Target, a eukaryotic ribonuclease H: MAPKKSAHIYTDGACSNNGRGEGARAGIGVYWPGNSRNNISEPLSDGRQTNQRAEIIAASEGIKQARSQGYEQVTVYTDSQYVKNAAESWIPNWERSGWSKPVVNRDEFMDLRDSMEGIQVRFEKVPSADNEADPLAKEGARK

Starting design, an 84-residue minibinder: NEEERELRNRIRNLQEDIALLQEQMRAVRRAMANGPDRSEEELRALRQMLADAQPELEFFQNDLAEVQRELAENRARERARRQQ

The predicted pose of the binder on its target:
Amino acid sequence: MAPKKSAHIYTDGACSNNGRGEGARAGIGVYWPGNSRNNISEPLSDGRQTNQRAEIIAASEGIKQARSQGYEQVTVYTDSQYVKNAAESWIPNWERSGWSKPVVNRDEFMDLRDSMEGIQVRFEKVPSADNEADPLAKEGARK
Amino acid sequence: NEEERELRNRIRNLQEDIALLQEQMRAVRRAMANGPDRSEEELRALRQMLADAQPELEFFQNDLAEVQRELAENRARERARRQQ
């Protein structure tokens, strides 16, 4: 049996405020070690501009990218305990109950759940200082 | 100071998420209190909705406390640096 095609990616969300009364600006980053052409650096174009929301979107976009390129497995390195807890524990429970309960960022978590169908996903927590996607997320927030 | 701005922004985002979630949970509690025809089965379902929302709320509250500690530590380092 051939080895499964596997990816390792970093994902991060960022949110900043320039201190002049302008609204918060969030962005996402996806970093592909050894394949920078796949990197993502984009603003959140609509919706609430929070770092929590950006973290979810960054993870889902990276997973969708891996799926679209035929990867069978992806490891997502994140500094977001929020995303890791949700993906590993909360989403399965919310799914069994039909997503009818109070959930902040409900639509984003539903998209994350959908992104994981058809690909094996593992989340690994890394310190923020080690998250290679951080510069991409911050740059994305400025676009 | 860029670090301070980032920490303050994270605090604001967490406070917004907490407020949003607490408002949704409050609506569930009001439904439990104001339903004269509610069966025991309905009350059990509403209690389960609150229980299912609790882990996200606790995460936000714990994360807020942690970020607030980080901000206090950052400010303490800045005060010490100015006194040097």
């Amino acid at each position: 049996m051939a080895p499964k095609k596997s990816a390792h990616i970093y994902t991060d969300g960022a949110c900043s405020n320039n201190g002049r009364g302008e609204g918060a600006r969030a962005g996402i980053g996806v970093y592909w070690p050894g394949n920078s052409r796949n990197n993502i650096s984009e603003p959140l174009s609509d919706g609430r501009q929070t770092n929590q929301r950006a973290e979810i979107i960054a993870a889902s976009e990276g997973i969708k990218q891996a799926r679209s390129q035929g990867y069978e497995q992806v490891t997502v390195y994140t500094d977001s305990q929020y995303v890791k807890n949700a993906a590993e524990s909360w989403i399965p429970n919310w799914e069994r109950s039909g997503w009818s309960k109070p959930v902040v960022n409900r639509d984003e978590f539903m998209d994350l759940r959908d992104s994981m169908e058809g690909i094996q996903v593992r989340f690994e927590k890394v310190p923020s200082a080690d998250n290679e996607a951080d510069p991409l997320a911050k740059e994305g927030a400025r676009k | 100071n860029e670090e301070e701005r980032e920490l303050r922004n994270r605090i604001r985002n967490l406070q917004e998420d907490i407020a949003l979630l607490q408002e949704q949970m409050r609506a569930v509690r009001r439904a439990m209190a104001n339903g004269p025809d509610r069966s025991e089965e309905e009350l059990r379902a509403l209690r389960q909705m609150l229980a299912d929302a609790q882990p996200e709320l606790e995460f936000f509250q714990n994360d807020l406390a942690e970020v607030q500690r980080e901000l206090a530590e950052n400010r303490a380092r800045e005060r010490a640096r100015r006194q040097q």

The site centres on a target loop bearing Pro102, Val103 and Val104, which both binder helices touch. Helix 1 also runs along the target's polar Arg48, Thr50 and Asn51, while helix 2 meets its aromatic Tyr82 and Trp90. All structures and binding changes here are computational predictions, not observations. Each round mutates the best binder so far, called the incumbent.

## Round 1: position 10

Q: What does Arg10Gln do in helix 1?

A: Predicted binding is essentially unchanged, and the starting design stays. Arginine and glutamine both only graze target Asn51, so the positive charge appears to contribute little.

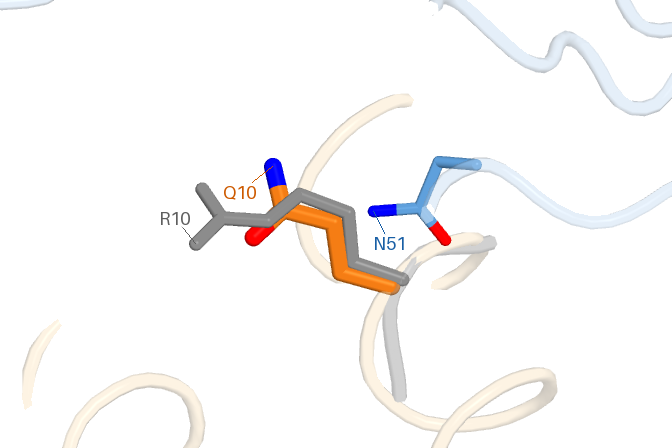
Arg10Gln near target Asn51, with the old side chain gray, the new one orange and the target blue. In every panel, a dashed line is a polar contact in that particular model; a bond that most other predictions lack is treated as absent in the text.

## Round 2: positions 20 and 21

Q: How does Leu20Trp+Leu21Phe fare in helix 1?

A: It ranks far lower and is discarded. Both leucines rest on target Val104, and Leu21 also on Pro102. The mutant has no reliable pose, perhaps because two aromatic rings crowd this loop.

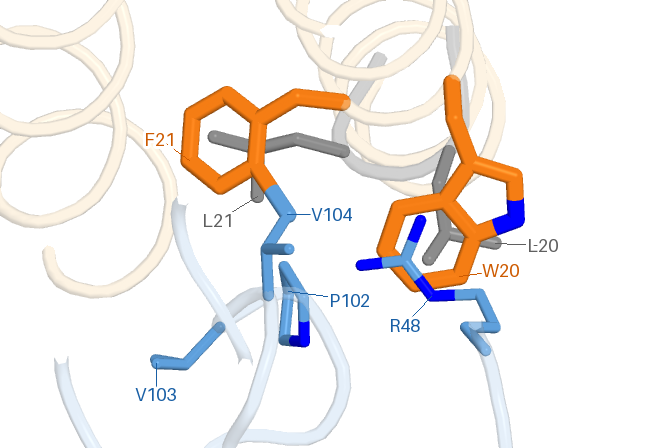
Leu20Trp+Leu21Phe with target Arg48, Pro102, Val103 and Val104.

## Round 3: positions 16, 21 and 59

Q: What follows from Glu16Arg+Leu21Trp+Phe59Gly?

A: A large predicted loss, with no dependable pose. Binder Glu16 only brushes the target, but Leu21 covers its loop and Phe59 lies against its Gln81, Tyr82 and Trp90. Deleting that ring is a plausible cause, though the mutations cannot be separated.

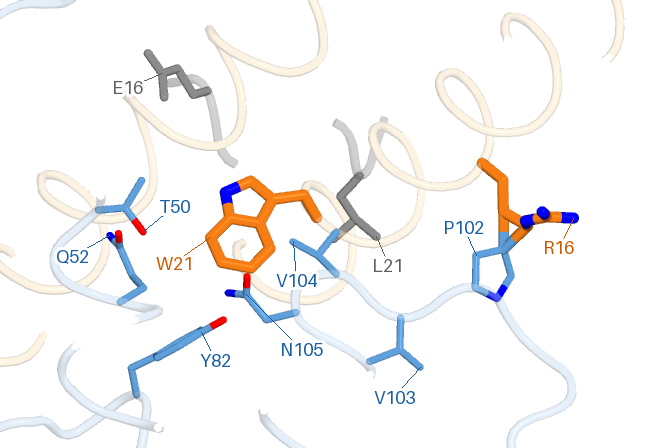
Glu16Arg+Leu21Trp with target residues including Thr50, Pro102 and Val104.

## Round 4: position 56

Q: What happens with Glu56Asp in helix 2?

A: The modelled interaction gets much weaker, and the pose becomes uncertain. Glutamate hydrogen-bonds to target Tyr82 and the Val104 backbone while leaning on Trp90. Aspartate keeps the charge but is one carbon shorter, suggesting that reach matters.

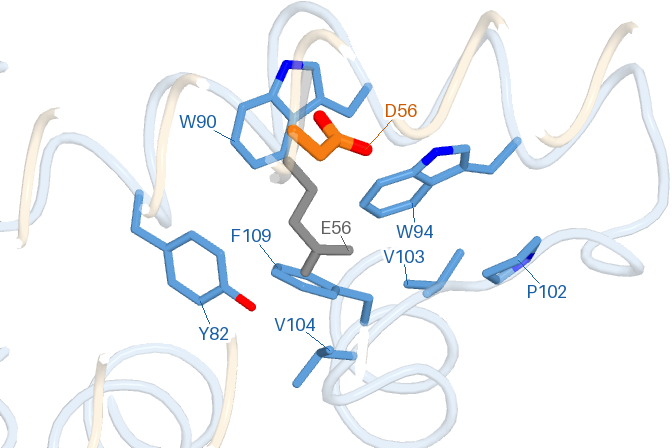
Glu56Asp laid onto the incumbent's pose, near target Tyr82, Trp90 and Val104.

## Round 5: positions 49 and 59

Q: Where does Met49Asp+Phe59Lys rank?

A: Far lower, and the binder cannot be placed reliably. In helix 2, Met49 touches target Lys101 and Phe59 covers the aromatic patch. Both become charged, which may make them costlier to shield from water.

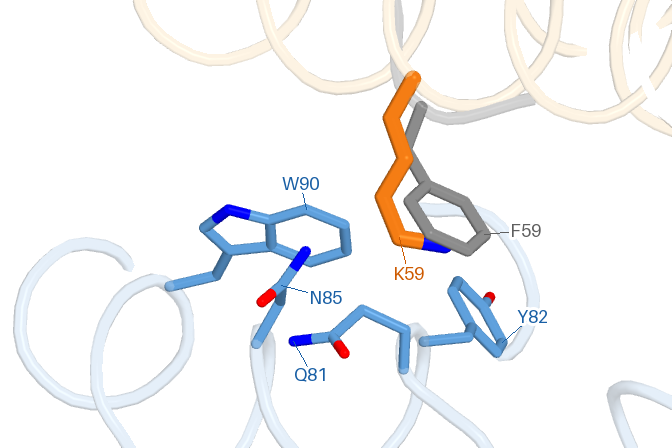
Phe59Lys laid onto the incumbent's pose, with target Gln81, Tyr82, Asn85 and Trp90.

## Round 6: positions 20, 59 and 60

Q: What is the effect of Leu20Ile+Phe59Ala+Phe60Tyr?

A: Predicted binding is sharply reduced, leaving no trustworthy pose. Binder Leu20 and Phe60 share target Val104, and both phenylalanines meet target Tyr82. Losing one ring or adding a hydroxyl to the other could disturb this cluster.

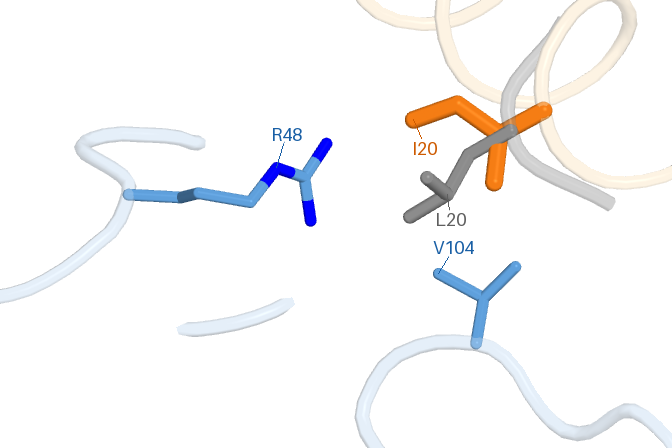
Leu20Ile overlaid on the incumbent's pose, beside target Arg48 and Val104.

## Round 7: position 17

Q: How does Asp17Ile affect the design?

A: It brings a large predicted loss and an unresolved pose. This helix 1 aspartate forms a salt bridge with target Arg48 and touches Val104. Isoleucine cannot pair with the arginine, which probably explains the drop.

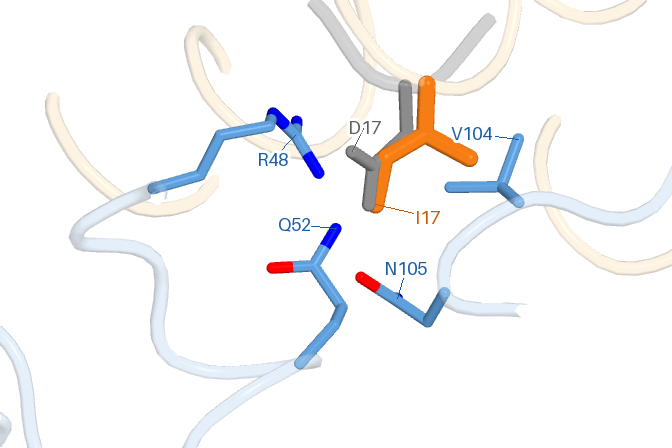
Asp17Ile overlaid on the incumbent's pose, with target Arg48, Gln52, Val104 and Asn105.

## Round 8: positions 12 and 49

Q: What comes of Arg12Leu+Met49Phe?

A: The design ranks far lower, without a credible pose. Binder Arg12 only skims target Asn17 and Ala24, and Met49 rests on target Lys101. These modest contacts do not explain so large a fall.

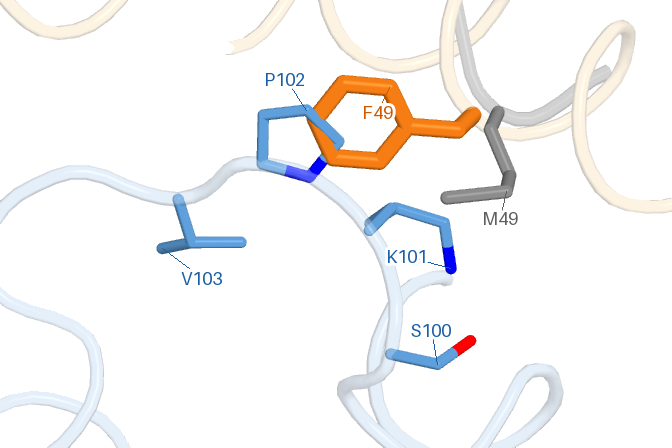
Met49Phe laid onto the incumbent's pose, beside target Ser100 through Val103.

## Round 9: positions 14, 49 and 59

Q: How does Leu14Met+Met49Ser+Phe59Val compare with the incumbent?

A: Its modelled interaction is much weaker and its placement uncertain. Binder Leu14 hardly reaches target Gln52, while Met49 meets target Lys101. Valine may be too small to replace Phe59 against the target's rings, but its effect is not isolated.

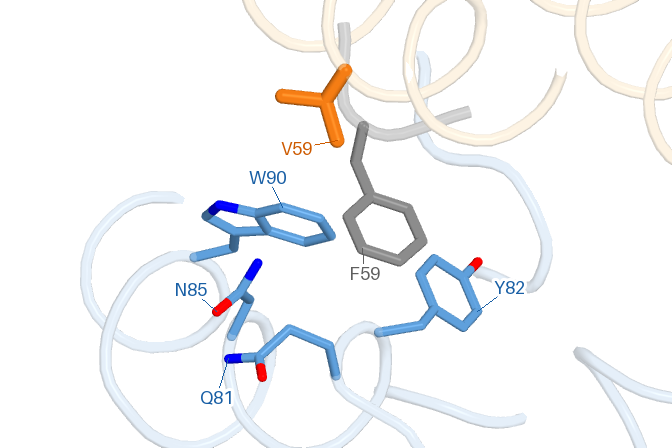
Phe59Val overlaid on the incumbent's pose, with target Gln81, Tyr82, Asn85 and Trp90.

## Round 10: positions 5 and 53

Q: What does Arg5Lys+Ala53Phe change?

A: Predicted binding is greatly reduced, and no firm pose emerges. Binder Arg5 scarcely contacts target Asn17, whereas Ala53 sits directly against target Pro102. Crowding by the new ring seems the likelier cause.

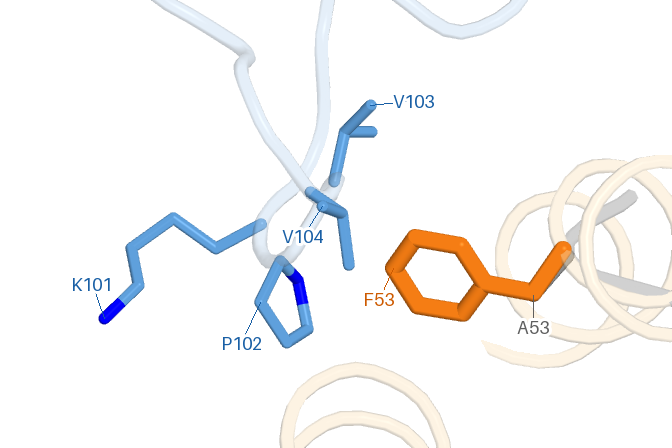
Ala53Phe beside target Lys101 through Val104.

## Round 11: positions 52 and 55

Q: How does Asp52Ser+Pro55Gly fare in helix 2?

A: It ranks far lower, with its new contacts uncertain. Aspartate lies against target Lys101 and proline against target Trp90. The smaller replacements offer less surface, and glycine may also loosen the helix.

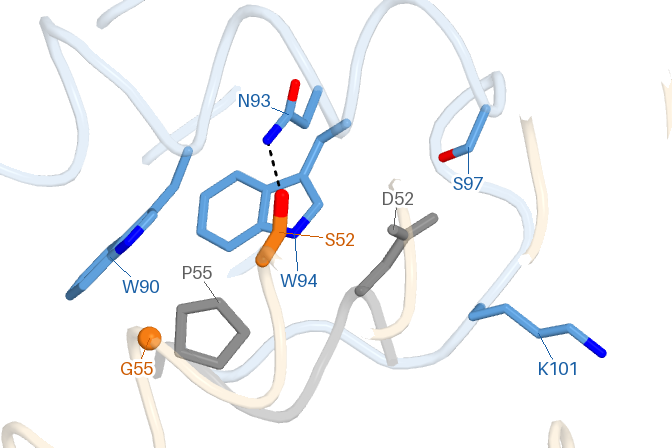
Asp52Ser+Pro55Gly with target residues including Trp90, Trp94 and Lys101.

## Round 12: positions 17, 53 and 55

Q: What results from Asp17Val+Ala53Asp+Pro55Trp?

A: A large predicted loss with no reliable pose, so the starting design remains the incumbent. The mutations remove the acid paired with target Arg48, put a charge beside Pro102 and add bulk beside Trp90. Any of these could contribute.

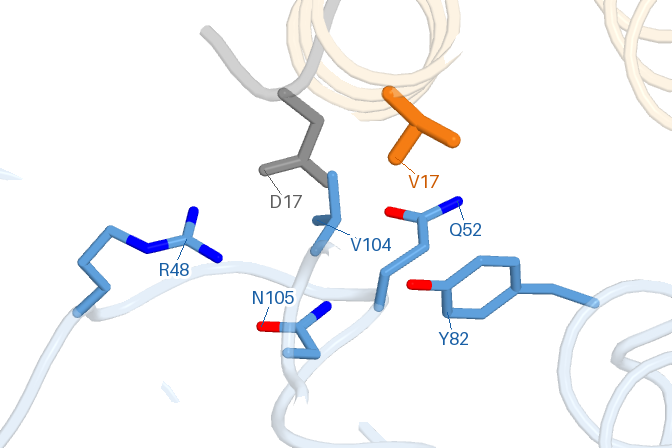
Asp17Val with target residues including Arg48, Gln52 and Val104.

## Round 13: positions 14 and 49

Q: Where does Leu14Phe+Met49Leu rank?

A: Far lower, so it is dropped. Phenylalanine settles against target Gln52, which the old leucine only grazes, and binder Leu49 touches target Ser100 as well as Lys101. These added contacts leave the loss unexplained.

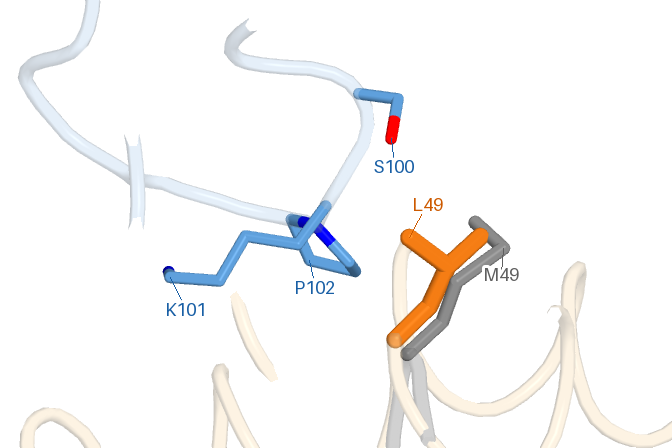
Met49Leu with target Ser100, Lys101 and Pro102.

## Round 14: position 52

Q: What happens with Asp52Phe in helix 2?

A: Predicted binding is improved, and this becomes the incumbent. Where aspartate meets target Lys101, phenylalanine lies against Asn93 and Ser97 of a target helix, its backbone hydrogen-bonding to Trp94. Covering that helix with a broad ring seems to outweigh the lost contact between binder Met49 and target Lys101.

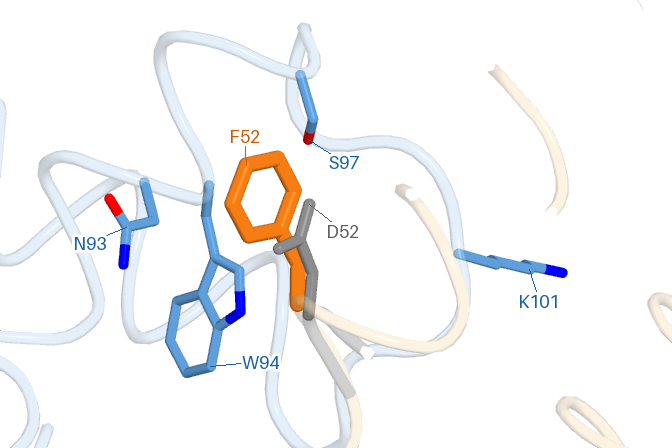
Asp52Phe with target Asn93, Trp94, Ser97 and Lys101.

## Round 15: position 6

Q: What does Glu6Asp do in helix 1?

A: The design ranks about level, so the incumbent stays. The shorter acid loses the salt bridge to target Lys138 and finds no lasting partner, suggesting that this peripheral pairing is dispensable.

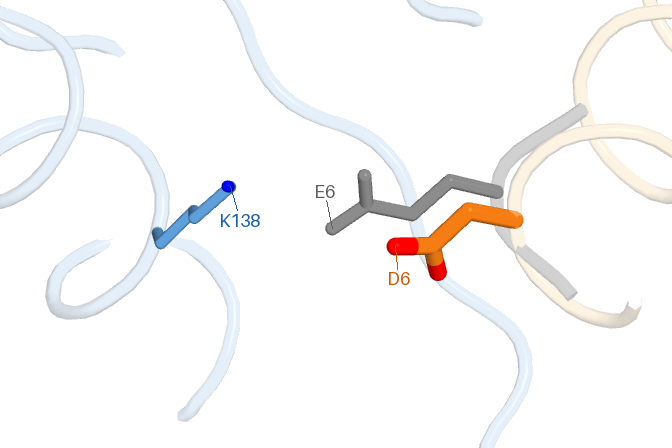
Glu6Asp with target Lys138.

## Round 16: positions 49 and 56

Q: What follows from Met49Ala+Glu56Gln?

A: A predicted gain, and both mutations are carried forward. Methionine rests on target Ser100, whereas alanine only brushes the loop. Glutamine packs less against target Tyr82 but keeps the hydrogen bonds to it and to the Val104 backbone. Elsewhere, binder Asn13 gains a hydrogen bond from its backbone to target Gln52. A neutral side chain with glutamate's reach may be easier to bury beside target Trp90 and Trp94, though neither mutation is tested alone.

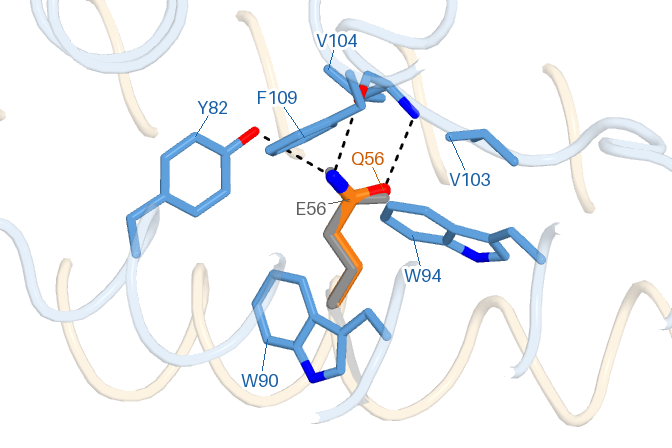
Glu56Gln with target residues including Tyr82, Trp90, Trp94 and Val104.

## Round 17: positions 24 and 52

Q: How does Gln24Trp+Phe52Ser fare?

A: The modelled interaction gets much weaker, and the pair is discarded. Tryptophan touches the target loop but lacks glutamine's hydrogen bond to the Val103 backbone, while serine gives up the packing against target Asn93 and Ser97. Binder Asn9 gains a bond to target Cys15, but other helix 1 contacts disappear, including Glu16's salt bridge with target Arg48. Either mutation could be responsible.

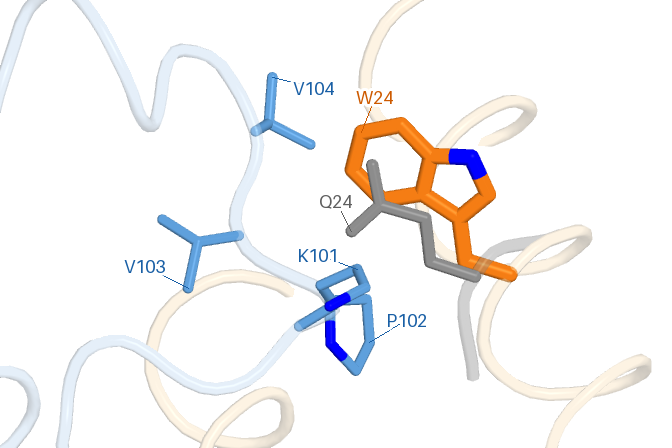
Gln24Trp beside target Lys101 through Val104.

## Round 18: positions 20, 32 and 60

Q: What comes of Leu20Ile+Met32Leu+Phe60Leu?

A: It ranks higher and becomes the incumbent. Ile20 touches target Val104 as well as Arg48, Leu60 keeps target Tyr82 but leaves Val104, and position 32 has no stable contact before or after. Binder Asn9, Asp17 and Leu21 gain contacts with target Cys15, Asn105 and Val103 respectively, while those with target Ser16 and Lys138 lapse.

Repacking around the loop may explain the gain, with no single mutation creditable. Leu20Ile also appears in round 6, so that loss probably reflects its companions or the earlier background.

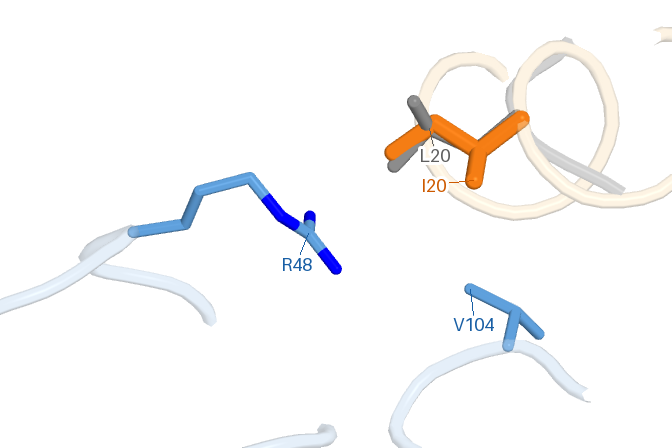
Leu20Ile with target Arg48 and Val104.

## Round 19: positions 9 and 13

Q: What is the effect of Asn9Gln+Asn13Ser in helix 1?

A: Predicted binding is about unchanged, and the incumbent stays. Glutamine trades a hydrogen bond to the target's Cys15 backbone for packing against Cys15 and Ser16. Serine keeps asparagine's partners and adds a bond to the target's Asn51 backbone, and binder Glu6 regains target Lys138. These exchanges may roughly cancel.

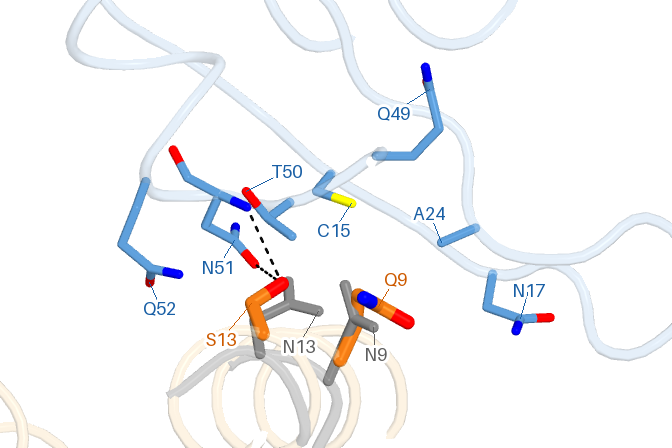
Asn9Gln+Asn13Ser with target residues including Cys15, Thr50, Asn51 and Gln52.

## The best design

The round 18 design is best overall and ranks far higher than the start, with a confidently predicted interface. It carries Leu20Ile+Met32Leu+Met49Ala+Asp52Phe+Glu56Gln+Phe60Leu.

Final sequence: NEEERELRNRIRNLQEDIAILQEQMRAVRRALANGPDRSEEELRALRQALAFAQPQLEFLQNDLAEVQRELAENRARERARRQQ

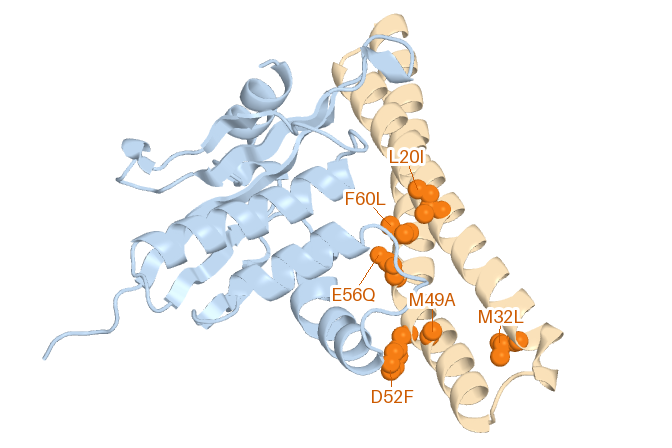
The final complex, with the target pale blue, the binder pale orange and side chains that differ from the start as orange spheres.

## What this target wants

In helix 1, the predictions favor an acid at binder position 17 facing target Arg48, and aliphatic side chains at 20 and 21 against the target loop. The best design also keeps Gln24 bonded to that loop's backbone, Met25 and Val28 on target Pro102, and a small polar residue at 13 beside target Asn51.

In helix 2, they favor phenylalanine at 52 against the target helix, and a side chain at 56, such as glutamine, long enough to hydrogen-bond with both target Tyr82 and the Val104 backbone. Combined mutations suggest keeping binder Ala53 small, Pro55 and Phe59 against target Trp90, and position 60 nonpolar.

The predictions most clearly disfavor shortening position 56 or making 17 hydrophobic. With less certainty, they also argue against aromatic bulk at 20, 21, 24 or 53 and against removing the ring at 59.